Tuning a nanobody against Treponema TnpB

The target is TnpB, an accessory protein of an IS66 family insertion sequence element from Treponema. The sequence used here may cover just one domain.

Target sequence: MKVNLEEARIYVRPGATDLRKGVSGLCSIIGNEMNLDALCGSAFLFCNKTHKLLKVIFWDKTGFWLAQKRLEKATWPWPMNEEAAREIKSEQLDMLLTGIDFWHAHQELHFKSAY

Starting nanobody: EVQLVESGGGVVQPGGSLRLSCAASGFTISTYDLFWYRQAAGIERELIASINVYGDIYYVKSVKGRFTISRDNSENTMYLQMNSLRAEDTGLYYCATLARRDYSPYQPLHWGQGTLVTVSS

Here is the predicted structure of the unmutated complex.
């Protein structure tokens, strides 16, 4: 897969998302609940209630890519706050994908500062 | 009460090695995510390495390949093996912990008091 997310803006939806949704359902969440544009070339990340399933959706000029990873024994360190959306840096994505709690690891994130 | 005590800091020459320890008391480290930070003079405290409850490990680019984080649950102690030390590694090194990953994101990190590492000729 030639998708390169290092140059894309990356958004996380805090809290649990019903990941039985396909592309159109996730795009509806991006527009209606995150107040973001699913077609802007950004990547959008979601996690389910058990924190075992991560989904990434992104638009690449011609279509949507949907990628997912299910952890067998571990859980994703997913933020559980009231923000609708949070932009994260590429380094924070690397931490998340490694399984490290990027919310608490970065002092400048402040747990209430998403406004 | 959660307590963390760092040790093993000291003065070394460039290219040298040190092993830092973070001894935990008041809790069992196997249920906690663990972090090493460093703070150079005039700079904000920065994350350098982390190990989670499952043993997954993260390093920042500046230390990857030179530093090794590890945990010994039987000794209730986290370690940082620092090899190929450079002048820019000089600083106060802190360990920190977070109770559980599914714990409230408003839970603050718990910090040790730090151990000083000086790399100079």
């Amino acid at each position: 897969m030639k998708v390169n997310l290092e140059e894309a803006r990356i958004y996380v939806r805090p809290g649990a998302t019903d990941l039985r949704k396909g592309v159109s359902g996730l795009c509806s969440i991006i527009g209606n609940e995150m107040n973001l544009d699913a077609l802007c070339g950004s990547a959008f990340l979601f996690c389910n209630k058990t924190h075992k399933l991560l989904k990434v959706i992104f638009w690449d000029k011609t279509g949507f890519w949907l990628a997912q990873k299910r952890l067998e024994k571990a859980t994703w360190p997913w933020p559980m706050n009231e923000e609708a959306a949070r932009e994260i840096k590429s380094e924070q994505l690397d931490m998340l994908l490694t399984g490290i709690d990027f919310w608490h690891a970065h002092q400048e994130l402040h747990f209430k500062s998403a406004y | 009460e959660v307590q963390l005590v760092e040790s093993g800091g000291g003065v070394v020459q460039p290219g040298g090695s040190l092993r830092l320890s973070c001894a935990a008391s008041g809790f069992t480290i196997s249920t906690y995510d663990l972090f090493w930070y460093r703070q150079a003079a005039g700079i904000e405290r920065e994350l350098i390495a982390s190990i989670n409850v499952y043993g997954d490990i993260y390093y920042v680019k500046s230390v990857k390949g030179r530093f090794t984080i590890s945990r010994d649950n039987s000794e209730n102690t986290m370690y940082l093996q620092m090899n190929s030390l450079r002048a820019e590694d000089t600083g106060l090194y802190y360990c920190a912990t977070l109770a559980r990953r599914d714990y409230s994101p408003y839970q603050p990190l718990h910090w040790g008091q730090g151990t000083l590492v000086t790399v100079s000729s």

Every structure and binding outcome here comes from computation, with no experimental measurement behind it.

The starting design meets the target with its three variable loops, the CDRs, and part of its framework. Residues are numbered sequentially along each chain, not by an antibody scheme. In CDR2, S50, N52 and Y58 gather around target I100, and N52 hydrogen-bonds to the backbone of target G99. F35 in CDR1 and Y37 in the framework rest against target A105, while framework L47 meets target M95. CDR3 places L98 and L109 against target H104 and reaches target E82 with Y106. This design is the first running best, and each mutant is built on the running best of the moment.

1. Y106G+Q107S underperforms the start in silico by a wide margin. In the starting CDR3, Y106 hydrogen-bonds to target E82 and the backbone of Q107 bonds to target H104. The mutant cannot be placed reliably on the target. Trading a ring for glycine may both remove a contact and loosen the loop, but the two mutations cannot be judged separately. The start remains the running best.

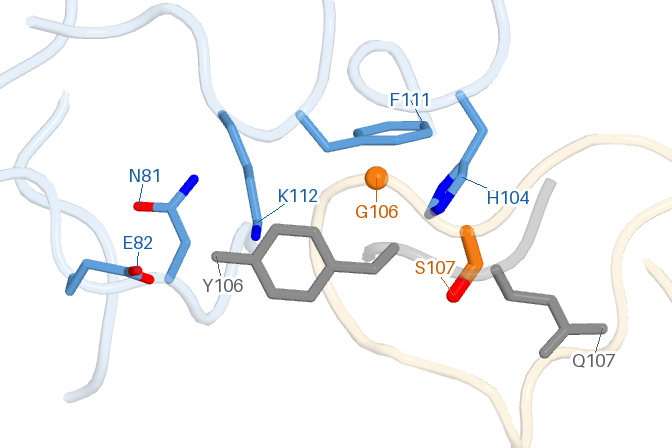
Y106G+Q107S laid onto the earlier pose near target E82 and H104, with old side chains in gray, new ones in orange and target residues in blue. Throughout, dashed lines are the polar contacts of just the one model drawn; the text goes by what most predictions agree on, which may be fewer bonds.

2. Y58W brings a predicted gain. The CDR2 tyrosine lies against target D94, M95 and I100. Tryptophan keeps M95 and I100, reaches target E91 and hydrogen-bonds to D94. The pose shifts, and binder R101 gives up its bond to the backbone of target G99. A broader ring with an NH donor plausibly suits this partly greasy, partly acidic patch. W58 is carried forward.

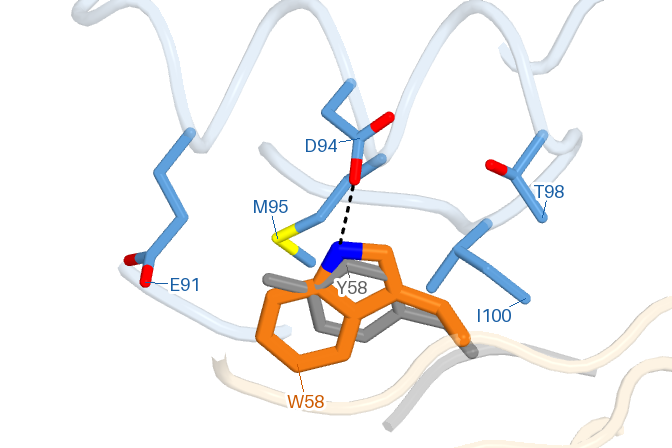
Y58W beside target E91, D94, M95 and I100.

3. D56Y gives a predicted loss. The CDR2 aspartate sits against target T98, and tyrosine keeps that contact while also reaching target A74. The added contact does not explain the result, though it shows that touching more of the target need not help. D56 stays.

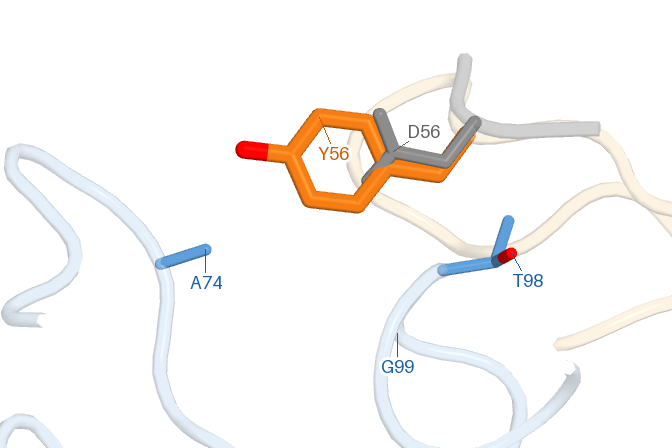
D56Y with target A74, T98 and G99.

4. W58F+L98V produces a large predicted loss. In the running best, W58 covers the patch around target M95 and bonds to D94, while L98 in CDR3 leans on target D101 and H104. Both replacements are smaller, and no dependable pose emerges. This pair alone cannot show which mutation is responsible, and neither is kept.

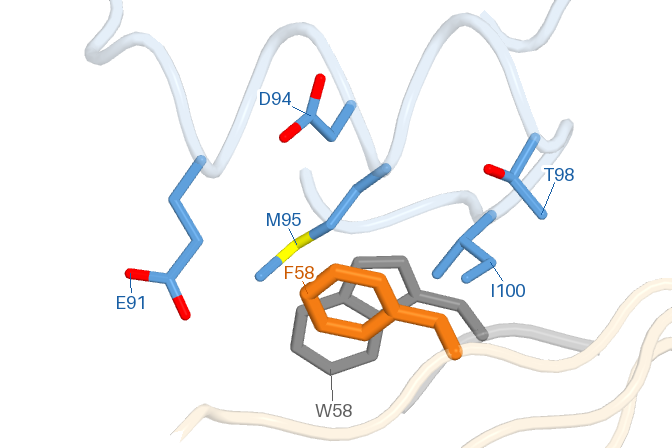
The W58F mutation of this pair, with target E91, D94, M95 and I100.

5. With S50T+D102E, the design underperforms badly in silico. Binder S50 lies against target I100, whereas D102 in CDR3 has no lasting contact. The mutant's placement is too uncertain to read new contacts from it. Threonine's extra methyl group might crowd I100, although an effect of the longer acid at 102 cannot be excluded. The pair is dropped.

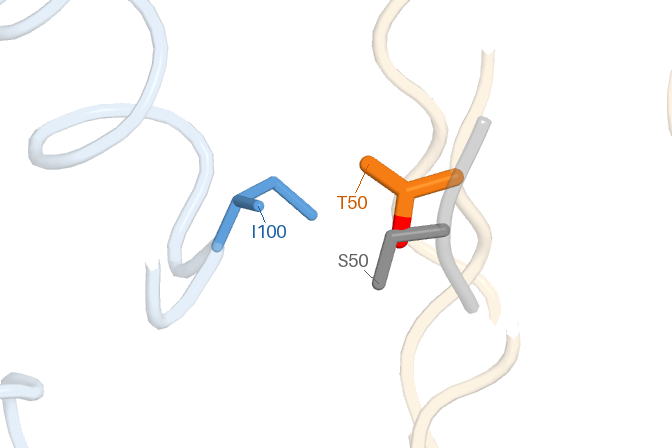
S50T next to target I100.

6. D102H+Y103R outperforms the running best in silico. Binder Y103 rests on target H51 beforehand, and afterward neither mutated CDR3 position holds a steady contact. Nearby, however, the backbone of binder P105 gains a hydrogen bond to target W103. The benefit may come indirectly, from loop shape or a more positive charge, and neither mutation can claim it alone. Both are carried forward.

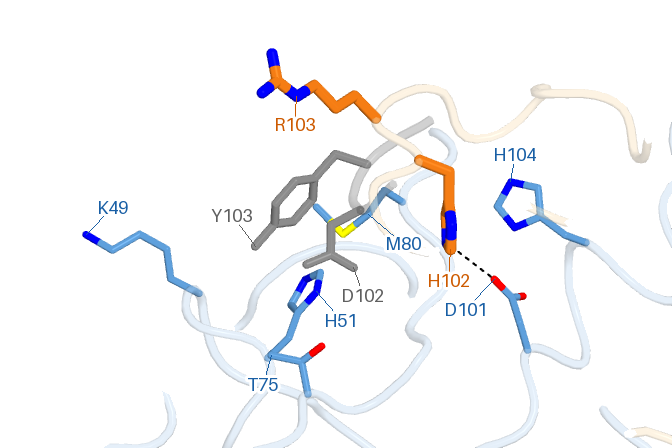
D102H+Y103R with target H51, T75, M80, D101 and H104.

7. W58F, now on its own, is a large predicted loss. The tryptophan contacts target E91, D94, M95 and I100 and bonds to D94, while the phenylalanine mutant finds no reliable pose. This mutation could therefore account for mutant 4, leaving L98V unjudged. Tyrosine supports a pose here without that bond, so the patch seems to favor a ring that has a polar group and more reach than phenylalanine. W58 stays.

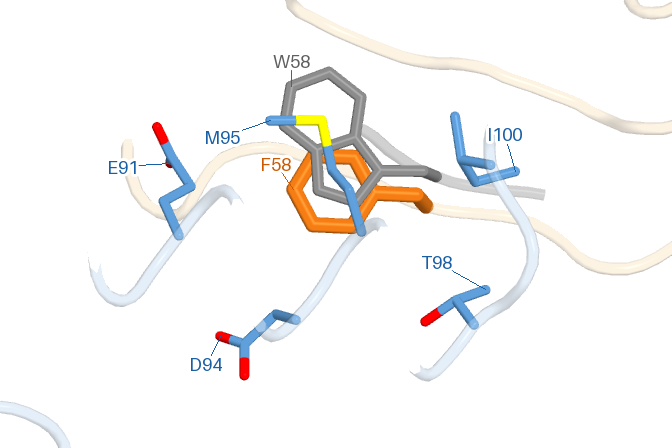
W58F among target E91, D94, M95, T98 and I100.

8. Y106V+Q107Y strongly underperforms in silico. In the running best, binder Y106 lies against target F111, and the backbone of binder Q107 bonds to the target's own Q107. Both replacements only graze the target around H104. Binder P105 also loses its contact with target N81 and its bond to target W103, and a new contact between binder W111 and target L109 does not compensate. The pair appears to unseat this stretch of CDR3 and is discarded.

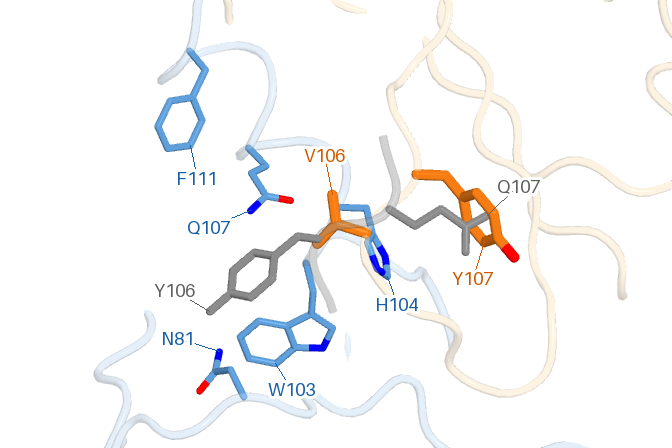
Y106V+Q107Y near target N81, W103, H104, Q107 and F111.

9. For D56N+P105I, the result is a predicted loss. N56 stays against target T98 and adds a bond to its backbone. I105 keeps target N81 but lacks proline's contact with target M80 and its backbone bonds to target W103 and H104. Binder R100 and Y106 pick up contacts, while F35 and Y37 lose theirs with target A105 and L47 leaves target M95. Proline's rigid ring may hold CDR3 in a useful shape, though the mutation is not isolated here. Neither change is kept.

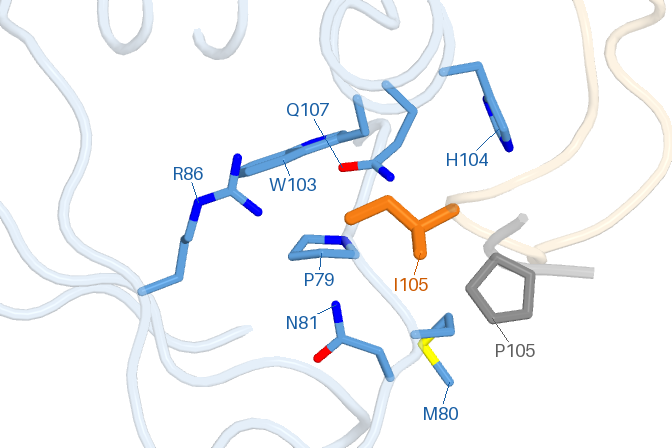
P105I with target M80, N81, W103 and H104.

10. Y106F underperforms in silico. Tyrosine rests on target F111, whereas phenylalanine merely brushes target Q107. The side chains differ only by a hydroxyl, so that group probably helps position the ring, consistent with its bond to target E82 in the starting design. Y106 is retained.

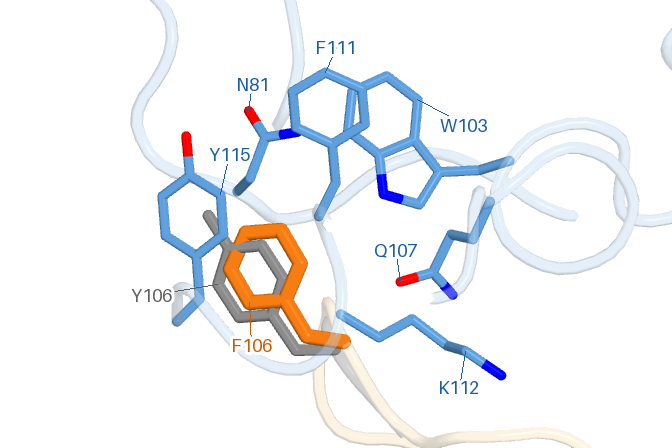
Y106F near target W103, Q107 and F111.

11. F35N+H102L leads to a large predicted loss. Binder F35 covers target A105, a contact the small polar asparagine does not maintain, and position 102 has no steady partner either way. The pose shifts. Binder Y37, R100 and Y106 gain contacts, but L47 leaves target M95, P105 leaves target N81, and S104 loses its backbone bond to target H104. Losing the ring over A105 is a plausible cause, although H102L may contribute. The running best is unchanged.

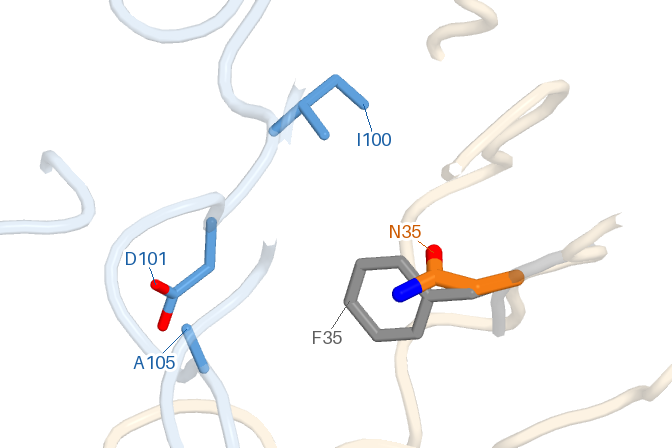
F35N with target I100, D101 and A105.

12. P108Q underperforms heavily in silico. This CDR3 proline makes only glancing contact with target Q107, yet the glutamine mutant has no trustworthy pose. So light a contact hardly explains the result, and proline's restraint on the loop backbone is a likelier reason. P108 stays.

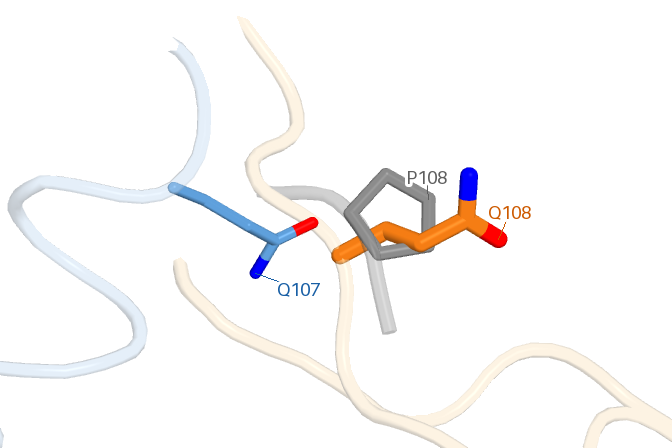
P108Q laid onto the earlier pose beside target Q107.

13. A99D yields a predicted gain. Neither alanine nor aspartate at this CDR3 position steadily touches the target. Neighboring R100, however, gains a hydrogen bond to the backbone of target G99, and binder Y106 settles against target W103. The aspartate may help organize a loop rich in arginine, an inference from these changes elsewhere. D99 joins the running best.

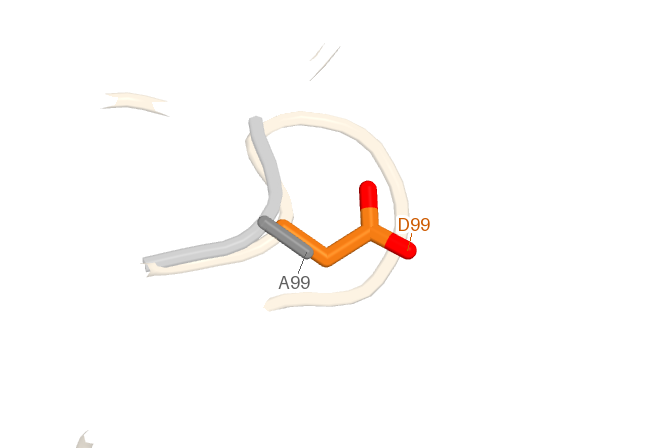
A99D, with no target residue close enough to be drawn.

14. D56G comes out as a predicted loss. Aspartate rests on target T98, while glycine only skims T98 and I100. Binder W58 loses its bond to target D94, and Y106 loses contact with target W103 and H110. Glycine may make CDR2 too flexible. Since tyrosine also underperforms here, a compact polar side chain seems the better fit, and D56 is kept.

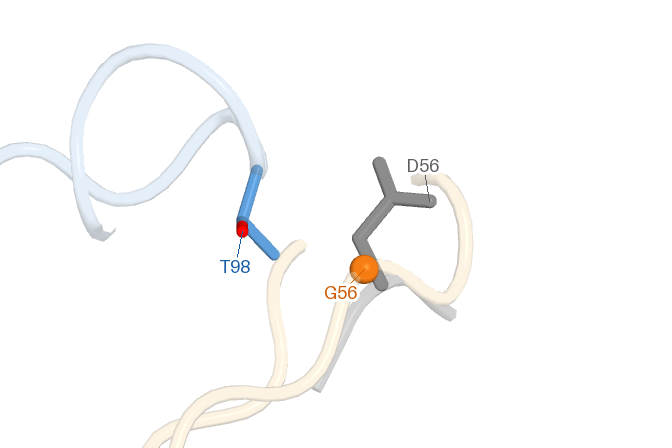
D56G beside target T98.

15. S50E causes a large predicted loss. The small serine fits against target I100, and with glutamate the binder has no convincing placement. A long, charged side chain is probably hard to accommodate against that hydrophobic residue. Tight space would also fit the result for the pair containing S50T. S50 stays.

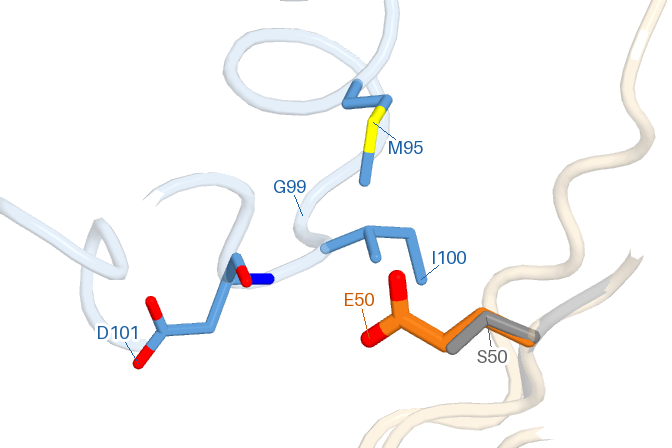
S50E with target M95, G99, I100 and D101.

16. R103Q underperforms the running best in silico. Arginine has no stable target partner, whereas glutamine bonds to target D101 and touches H104. Elsewhere, binder Y106 comes away from target W103 and H110. Framework Y37 and R45 meet target L109, but R45 also ends up near the like charge of target K112. These costs may outweigh the new bond, and R103 is retained.

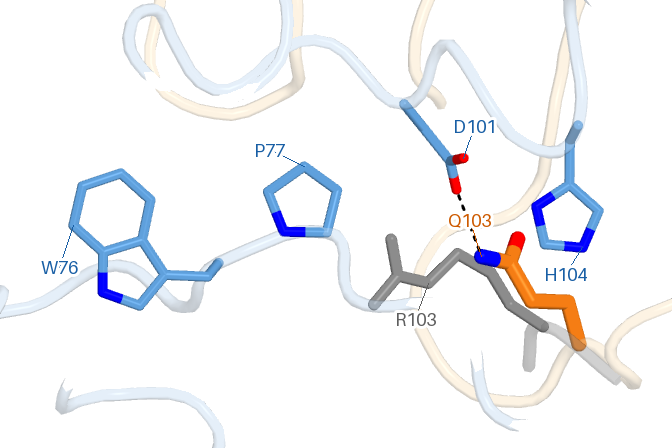
R103Q near target W76, P77, D101 and H104.

17. Q107N shows a large predicted loss. Both amides touch target H104 only lightly, so the visible differences lie elsewhere. Binder P105 loses its backbone bonds to target W103 and H104, Y106 leaves W103, and R103 now bonds to and rests on target H51. Shortening the side chain by one carbon seems to rearrange CDR3, and the mutation is not kept.

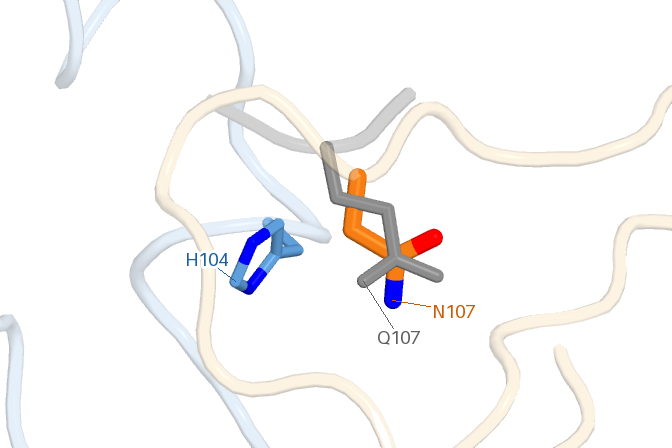
Q107N next to target H104.

The best design overall is mutant 13, which carries Y58W+A99D+D102H+Y103R. It far outperforms the start in silico, and its interface is predicted with confidence.

Final nanobody: EVQLVESGGGVVQPGGSLRLSCAASGFTISTYDLFWYRQAAGIERELIASINVYGDIWYVKSVKGRFTISRDNSENTMYLQMNSLRAEDTGLYYCATLDRRHRSPYQPLHWGQGTLVTVSS

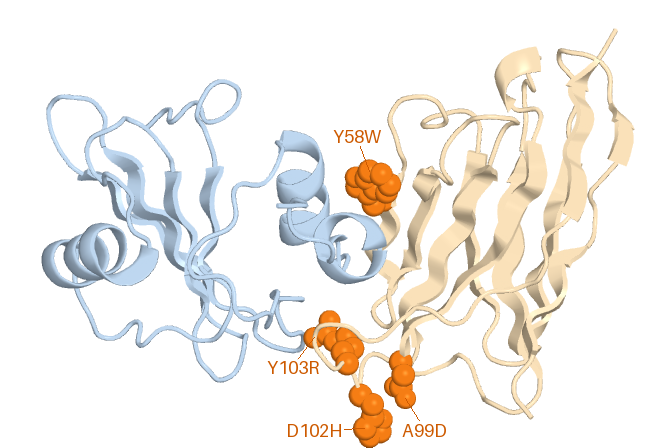
The final complex, with the target in pale blue, the binder in pale orange and the side chains that differ from the start as orange spheres.

So what does this target want from a binder? In CDR2, the predictions favor tryptophan at 58, covering target E91, D94 and M95 in a helix and bonding to D94. They also favor a small serine at 50 against target I100 and a compact polar residue such as aspartate at 56 against target T98. Binder N52 and Y37 bond to the target backbone at G99 and A105, while F35 and L47 supply hydrophobic contacts with target A105 and M95, though none of these binder residues is tested alone.

In CDR3, the predictions favor a loop that presents the backbone of S104 and P105 to the target's W103 and H104 stretch, with binder L98 and L109 also against H104. Tyrosine suits position 106, where it bonds to target E82 and lies against target W103 and H110, and R100 bonds to the target backbone at T75 and G99. Binder residues with little direct contact matter too, probably through loop shape: D99, the H102 and R103 pair, Q107 and P108.

The predictions argue against phenylalanine at 58 or 106, a long charged side chain at 50, glycine or a bulky ring at 56, and even modest changes that disturb positions 105 to 108. They also caution against chasing an extra local contact when it costs established ones elsewhere in the interface.